Interviewer: The target is a nuclear transport factor 2 family protein from Pseudonocardia, and the sequence shown may be one domain of it.
Target sequence: MNVEFVNDMPESRPTTDPLSTASAVPYPALTRAARELFRSIDAMDVAAVLEMFAEDCALRFANQERVLGRSGVRQVIEALFSGIRALNHSITGLWSGTWERGAVVSVESEVTYTGLDGVRLEPLPATSTLRIERGLIQDFRVFMDPSPLFPTET
Starting binder sequence: QSLKEFFRRLARELRKYFRETIKKYSGKFKNPSLINLMRFFAFMFFKQLRRFMDENEDEADEEELREKFEKLKAKFKRLVKKLVQ

Co-folded model of the target and the binder:
């Protein structure tokens, strides 16, 4: 089945439809921020990643407990980076919208982890939402099926 | 054949070690989501042992497999200890 989507932000045009004037943050700025986040993660640059988060942010990976605050995010990403050699996000889709306190970006990607022995795992599909407030990530959620990472037998 | 059986026994021992180590430290993790990261790392370390066996089947012996096994256990314990407190 082929599904054709226009995934780029449409050009701004005058219109009588009030919905066309509702955006608070330009789509190119949102896509740049999303790409910068994943570039910083792929560089395994803890400081660069954390600077994009609000001090009172939240992070949730899959169905795990919510992680609160910049210090909680630091703990989680430092843990991840200490146990892998590399990771890479290949972004396959970007979408944007709004929430009550600002913009939100949805990101589709394929994530490839490289173990400490240098062996690359098969890419895993993931989607993420980034809720933005005052230019910082207020809430970051990652949705993925982690079951390929936890085999049920020997 | 006997090397493959020895590997299977080591693999079971390694999985048990990872499970017990995570359980021993689970109450000491500051962030409960770290438990799942440790499980992910255990999976990756197990794949390292299996790959070592697959790549060295004709050249490796039981002593070399045991040595690799012990190194992976030590590396895993160091990771877990880094993440507590």
Every structure and every binding result we discuss comes out of a model; none has been measured.

Interviewer: The first step is L34V + M44Q + R51K, all on the binder's helix 2. What do the old residues touch?

Designer: Leu34 packs against the target's Gln75, Met44 against Ile84 and Gly115, and Arg51 against Val119.

Interviewer: Does L34V + M44Q + R51K hurt the binder's predicted binding?

Designer: Yes, it is predicted to hurt, so the working design stays as it was. The model gives no trustworthy placement for the variant, which leaves no new contacts to read. Putting polar glutamine where Met44 met Ile84 may be part of the trouble, but the three substitutions arrive together and none can be blamed alone.

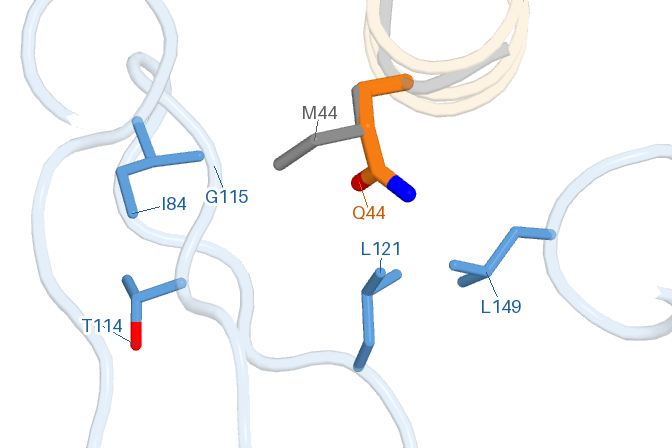
M44Q laid onto the earlier design's pose, with the old side chain gray, the new one orange, and target residues Ile84, Thr114, Gly115, Leu121 and Leu149 blue. Throughout, dashed lines are the polar contacts of just the one model drawn; only those that persist from model to model count as bonds in the text.

Interviewer: Next is N31G, in the loop just before helix 2.

Designer: Asn31 makes only light contact there, grazing the target's Val67, Gly72, Gln75 and Val76.

Interviewer: Would N31G make the binder better?

Designer: Probably not; it looks worse in the predictions, and Asn31 stays. Again the model can't place the variant with confidence. Glycine has no side chain to offer and makes a loop more flexible, so I'd infer that even those light contacts, or the loop's shape, matter.

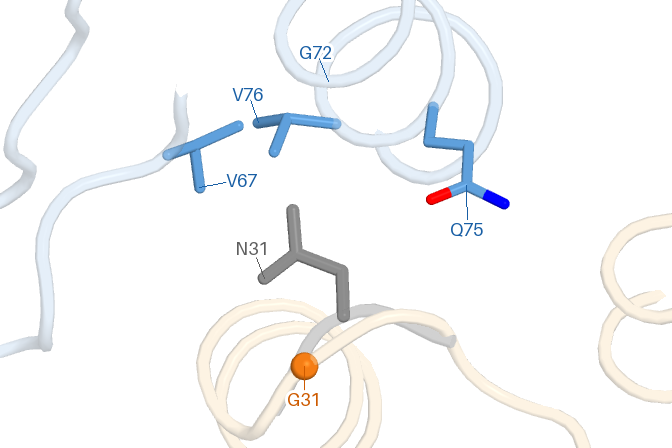
N31G beside target residues Val67, Gly72, Gln75 and Val76.

Interviewer: The next step is L37K on helix 2. Leu37 packs on the target's Ala79 and Leu80. Is this binder predicted to be worse after L37K than the working design is?

Designer: Yes, it is expected to bind worse, and Leu37 is kept. No reliable pose comes out for the lysine version. The likely reason is simple: a positive charge is a poor replacement for a greasy side chain against alanine and leucine.

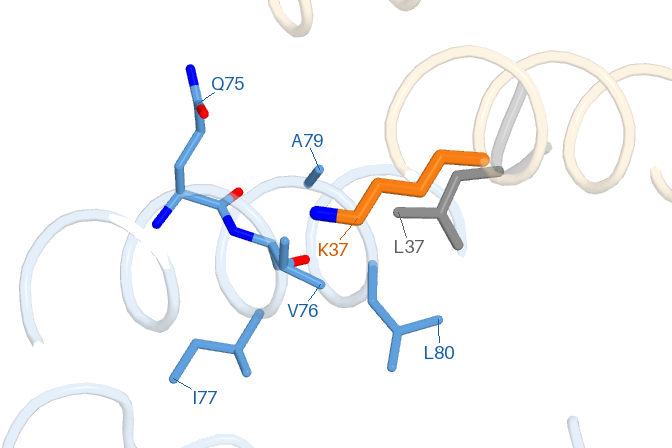
L37K laid onto the earlier design's pose, near target residues Gln75, Val76, Ile77, Ala79 and Leu80.

Interviewer: Now S33V, near the start of helix 2.

Designer: Ser33 does little in the working design. It brushes the target's Gln64, Val67 and Val76 without settling firmly on any of them.

Interviewer: If you can, please tell me: with the S33V variant, does the binder become less sticky toward the target, according to the model?

Designer: No, it is predicted to become stickier, and S33V joins the working design. Val33 now packs on Val67 and Val76, and its backbone hydrogen-bonds to Gln64. Nearby, Asn31 gains a hydrogen bond to Gln75, while Lys47 loses its contact with Leu121. I'd infer that a greasy side chain simply suits two neighboring valines better than serine does.

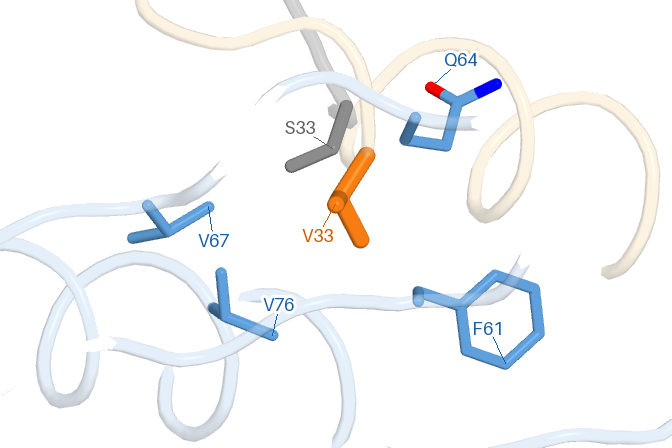
S33V beside target residues Phe61, Gln64, Val67 and Val76.

Interviewer: Building on that, the next step is N36F, also on helix 2. Asn36 lightly touches the target's Phe61 and Gln64. Does N36F hurt the binder's predicted binding?

Designer: No, it is predicted to help, and the phenylalanine is carried forward. Phe36 packs on Phe61, Pro146 and Phe150, and Lys47 picks up Leu121 again. The probable reason is that a large aromatic ring covers this greasy, partly aromatic patch far better than a small polar side chain can.

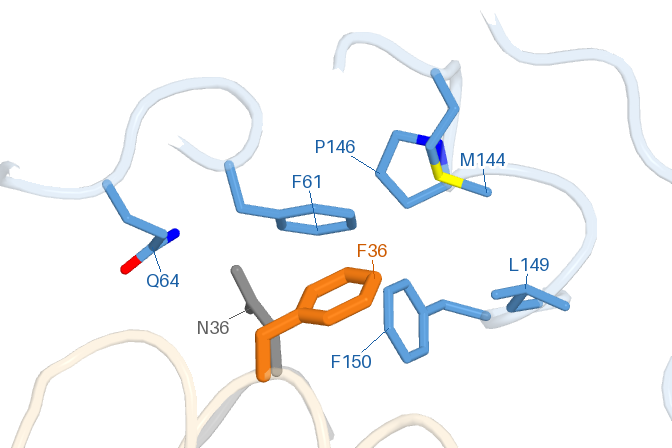
N36F beside target residues Phe61, Gln64, Met144, Pro146, Leu149 and Phe150.

Interviewer: Then F43Q, further along helix 2.

Designer: Phe43 packs on the target's Leu121, Leu149 and Pro151, so this swaps an aromatic ring for a polar chain in mostly greasy surroundings.

Interviewer: Would F43Q make the binder better?

Designer: Probably not; the prediction is essentially unchanged, and the working design keeps Phe43. Gln43 packs on Phe150 instead, and Lys47 loses Leu121 once more. Perhaps the new contact makes up for the lost ones, since glutamine is still long enough to lie against a ring.

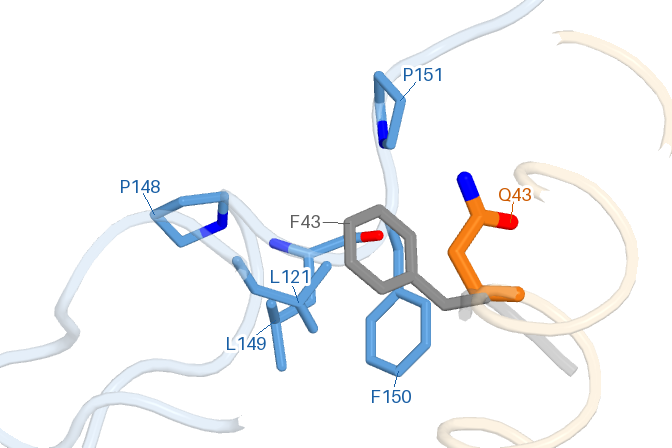
F43Q beside target residues Leu121, Pro148, Leu149, Phe150 and Pro151.

Interviewer: The next step is K30R, in the loop before helix 2. Lys30 packs on the target's Gln75, and the charge stays positive. Is this binder predicted to be worse after K30R than the working design is?

Designer: Yes, it is modelled as binding worse, so Lys30 stays. Arg30 only skims Gln75, and Lys47 loses Leu121. With the charge unchanged, the difference may lie in arginine's bulkier end group, which seems to fit less well here.

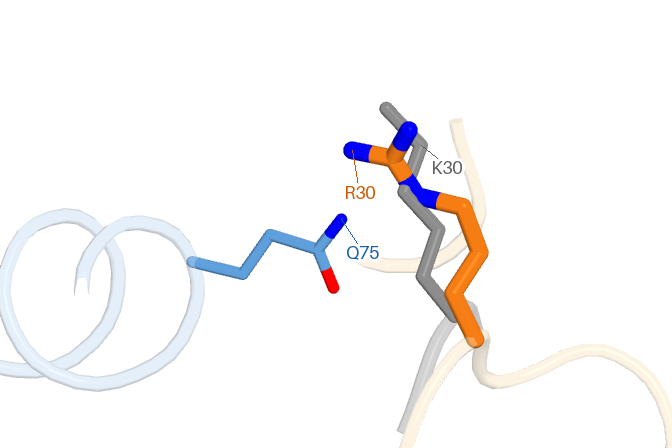
K30R beside target residue Gln75.

Interviewer: And F40I, in the middle of helix 2?

Designer: Phe40 packs on three target residues: Tyr113, Leu121 and Leu149. Isoleucine would keep the site greasy but give up the ring.

Interviewer: If you can, please tell me: with the F40I variant, does the binder become less sticky toward the target in the predictions?

Designer: Yes, less sticky, by the model's reckoning, and Phe40 is kept. Ile40 holds on to Leu149 alone. Greasiness isn't enough by itself, it seems; the smaller side chain probably can't cover the same ground.

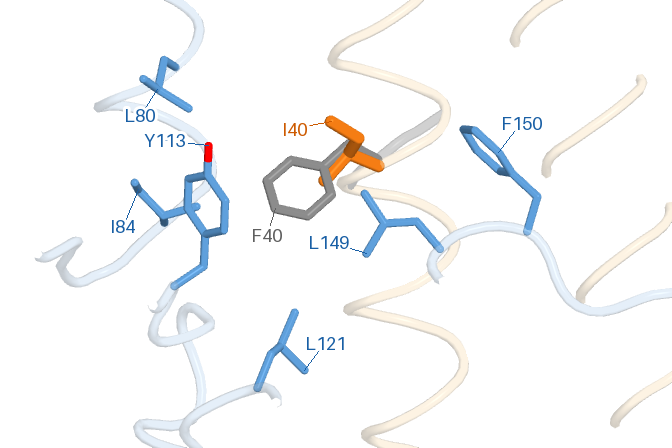
F40I beside target residues Leu80, Ile84, Tyr113, Leu121, Leu149 and Phe150.

Interviewer: Next comes a pair, Q48E + L83V. Gln48, on helix 2, packs on the target's Asp117; Leu83, on helix 3, packs on Ala79. Does Q48E + L83V hurt the binder's predicted binding?

Designer: No, it is predicted to help, and both substitutions enter the working design. The contacts don't explain why. Glu48 still packs on Asp117, but now sets one negative charge near another, which should be unfavorable if anything. Val83 still packs on Ala79. The pair was never split, so neither gets the credit.

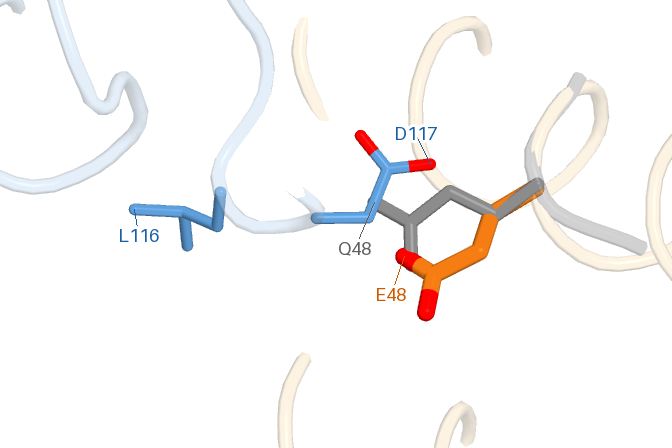
Q48E beside target residues Leu116 and Asp117.

Interviewer: The next step is F41T, on helix 2.

Designer: Phe41 packs on the target's Ala79, Leu80 and Gly83, a stretch of helix with small residues at two of those three positions.

Interviewer: Would F41T make the binder better?

Designer: Probably not; it looks far worse in the predictions, and Phe41 stays. The model finds no dependable pose for the threonine version. Threonine is much smaller and partly polar, so it likely leaves the surface that the ring covered largely bare.

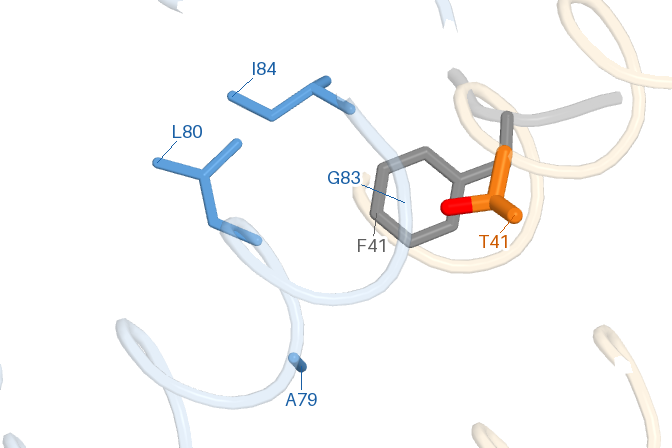
F41T beside target residues Ala79, Leu80, Gly83 and Ile84.

Interviewer: Back to the loop, with N31S. In the current working design, Asn31 packs on the target's Val67 and hydrogen-bonds to Gln75. Is this binder predicted to be worse after N31S than the working design is?

Designer: Yes, it is predicted to bind worse, so asparagine remains. Ser31 merely grazes Val67 and Val76, and the hydrogen bond to Gln75 is gone. Serine is polar too, but shorter, and that probably costs it the reach.

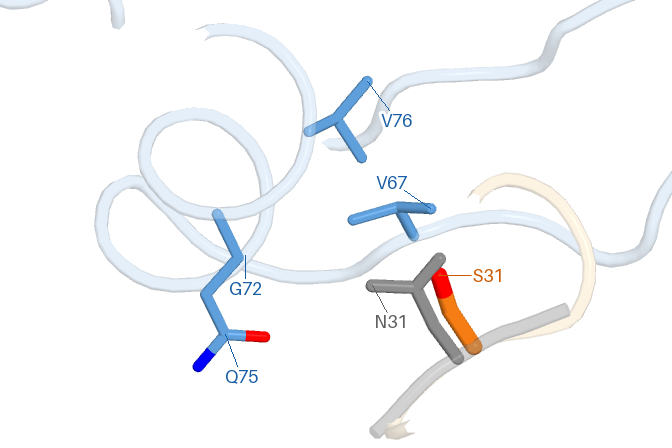
N31S beside target residues Val67, Gly72, Gln75 and Val76.

Interviewer: Then L34M on helix 2.

Designer: Leu34 now packs on the target's Val76. Methionine is also greasy, but longer and more flexible.

Interviewer: If you can, please tell me: with the L34M variant, does the binder become less sticky toward the target, as computed?

Designer: Yes, less sticky, the model suggests, and Leu34 is kept. Met34 trades Val76 for Gln75 and Ala79, while Phe43 loses Pro151. The contacts at position 34 don't really account for the drop; a more compact side chain may just fit better.

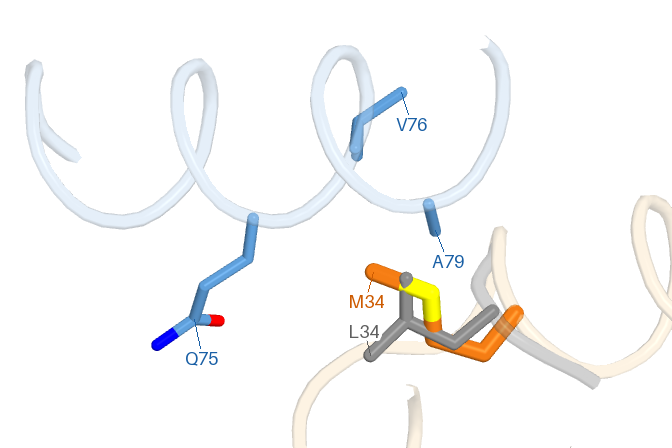
L34M beside target residues Gln75, Val76 and Ala79.

Interviewer: The next step is R39V, on helix 2. Arg39 packs on the target's Phe150. Does R39V hurt the binder's predicted binding?

Designer: Yes, it is predicted to hurt it badly, and Arg39 stays. No believable pose emerges with valine. Arginine's long chain can lie along an aromatic ring, and valine is probably too short to replace it.

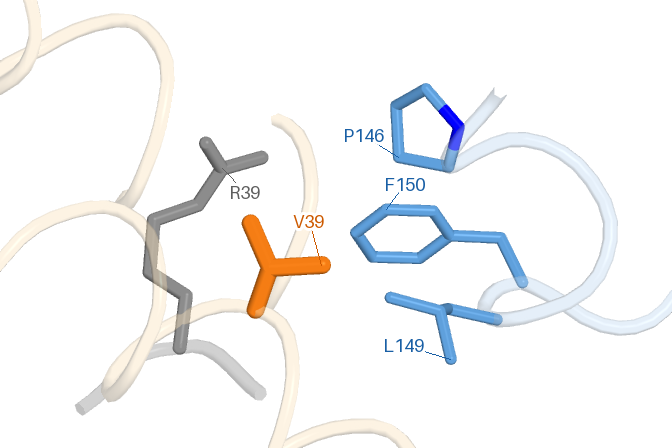
R39V beside target residues Pro146, Leu149 and Phe150.

Interviewer: Now a triple, P32S + K47G + L79I.

Designer: Pro32, at the start of helix 2, lightly touches the target's Gln64 and Glu65. Lys47, later on that helix, packs on Leu121. Leu79, on helix 3, packs on Ser82 and Gly83.

Interviewer: Would P32S + K47G + L79I make the binder better?

Designer: Probably, yes; it is predicted to bind better, and all three are carried forward. Ser32 hydrogen-bonds to Gln64, and its side chain also hydrogen-bonds to the backbone of Glu65. Gly47 has no steady contact, and Ile79 only grazes Ser82, Gly83 and Leu116. The new polar contacts at Ser32 are the most visible gain, but that is an inference, as the three were not tested apart.

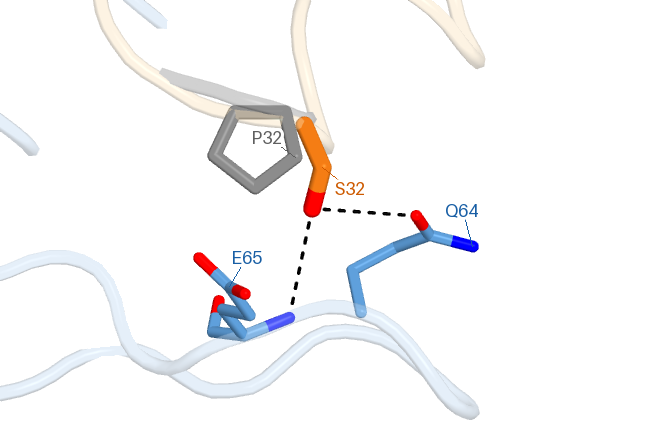
P32S beside target residues Gln64 and Glu65.

Interviewer: Another triple follows on helix 2: F41N + F43Q + R50Q. Phe41 packs on the target's Ala79, Leu80 and Gly83, Phe43 packs on Leu149 and Pro151, and Arg50 has no steady contact. Is this binder predicted to be worse after F41N + F43Q + R50Q than the working design is?

Designer: Yes, it is expected to bind worse, so none of the three is kept. Asn41 just skims Ala79, Leu80, Ser82 and Gly83. Gln43 packs on Phe150, and Gln50 still touches nothing steadily. Leu37 gains Val76 and Ile79 gains Ser82, but Lys30 loses Gln75 and Phe40 loses Leu121. The weakened packing at position 41 is a plausible reason, though this step can't isolate it.

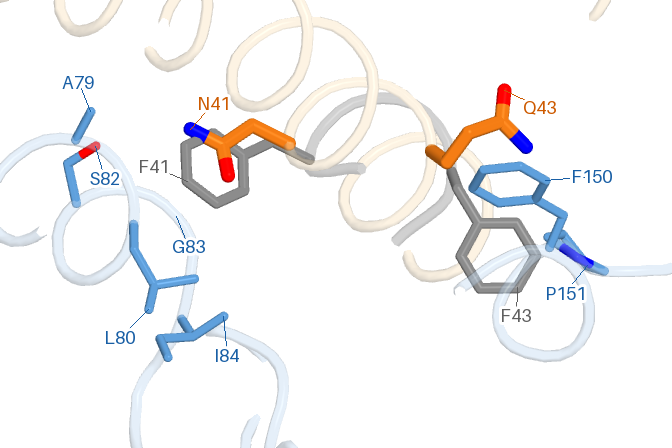
F41N and F43Q beside target residues Ala79, Leu80, Ser82, Gly83, Ile84, Phe150 and Pro151.

Interviewer: Then F41N by itself, on the same working design.

Designer: The starting point is the same: Phe41 packed on the target's Ala79, Leu80 and Gly83.

Interviewer: If you can, please tell me: with the F41N variant, does the binder become less sticky toward the target, on the model's evidence?

Designer: Yes, less sticky, according to the prediction, and Phe41 stays. Asn41 only skims Ala79, Leu80, Ser82 and Gly83. Elsewhere, Ser32's backbone hydrogen-bonds to Glu65, Leu37 gains Val76, and Phe40 swaps Leu121 for Leu80. So asparagine at 41 is enough to do harm without its two companions, probably because it is small and polar on a greasy surface.

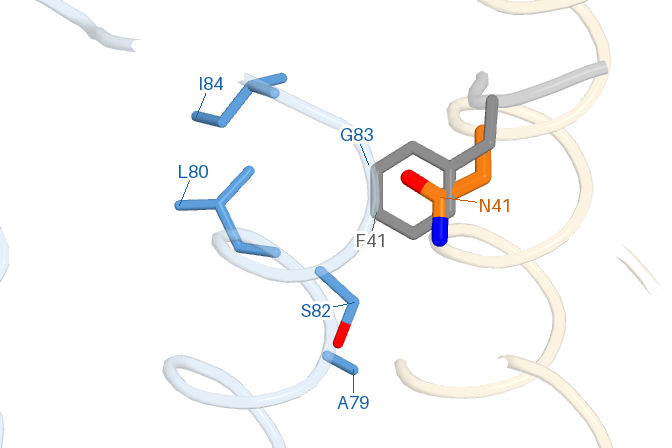
F41N beside target residues Ala79, Leu80, Ser82, Gly83 and Ile84.

Interviewer: Which design comes out on top?

Designer: The one carrying S33V, N36F, Q48E, L83V, P32S, K47G and L79I. It is predicted to bind far better than the starting design, and the model is confident about its interface.
Final binder sequence: QSLKEFFRRLARELRKYFRETIKKYSGKFKNSVLIFLMRFFAFMFFGELRRFMDENEDEADEEELREKFEKLKAKFKRIVKKVVQ

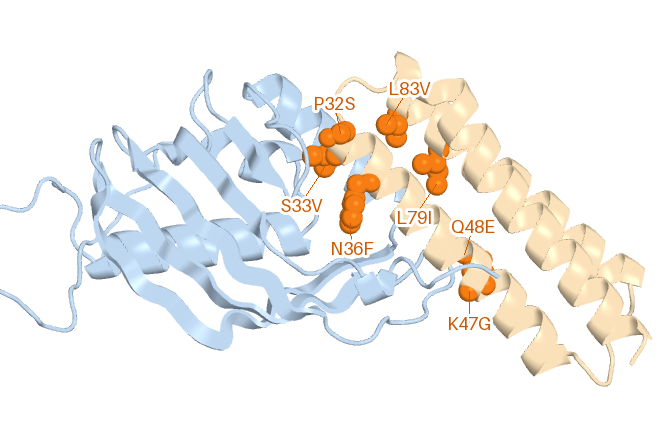
The whole final complex, with the target pale blue, the binder pale orange, and the side chains that differ from the start shown as orange spheres.

Interviewer: So what does this target want from a binder?

Designer: Above all, the predictions favor a helix with a greasy face. Phe41 covers the target's Ala79, Leu80 and Gly83, and both smaller, more polar replacements look worse there. Phe40 covers Tyr113, Leu121 and Leu149, where isoleucine falls short. Phe36 suits Phe61, Pro146 and Phe150. Leu37 belongs against Ala79 and Leu80, where lysine does poorly, and Val33 fits beside Val67 and Val76. At 34, leucine is favored over methionine; valine was only tried in a group.

Interviewer: Is there a place for polar side chains?

Designer: Yes, around the edge. Asn31 is favored over glycine and serine near Gln75, and Lys30 over arginine. Ser32 appears useful beside Gln64 and Glu65, though it came with two other substitutions. Arg39 looks important against Phe150, where valine is far worse. Arg51 forms a salt bridge with Asp117 in the final model, which makes sense for opposite charges, but its one replacement, lysine, was tested only alongside others.

Interviewer: And what should a designer avoid?

Designer: The predictions argue against small or polar side chains at 41, a charge at 37, and trimming the ring at 40. Position 43 is more forgiving: glutamine alone looks about as good as phenylalanine. I'd stay cautious about Glu48, which sits near Asp117 with the same charge. It came in with L83V, so its own effect is unknown.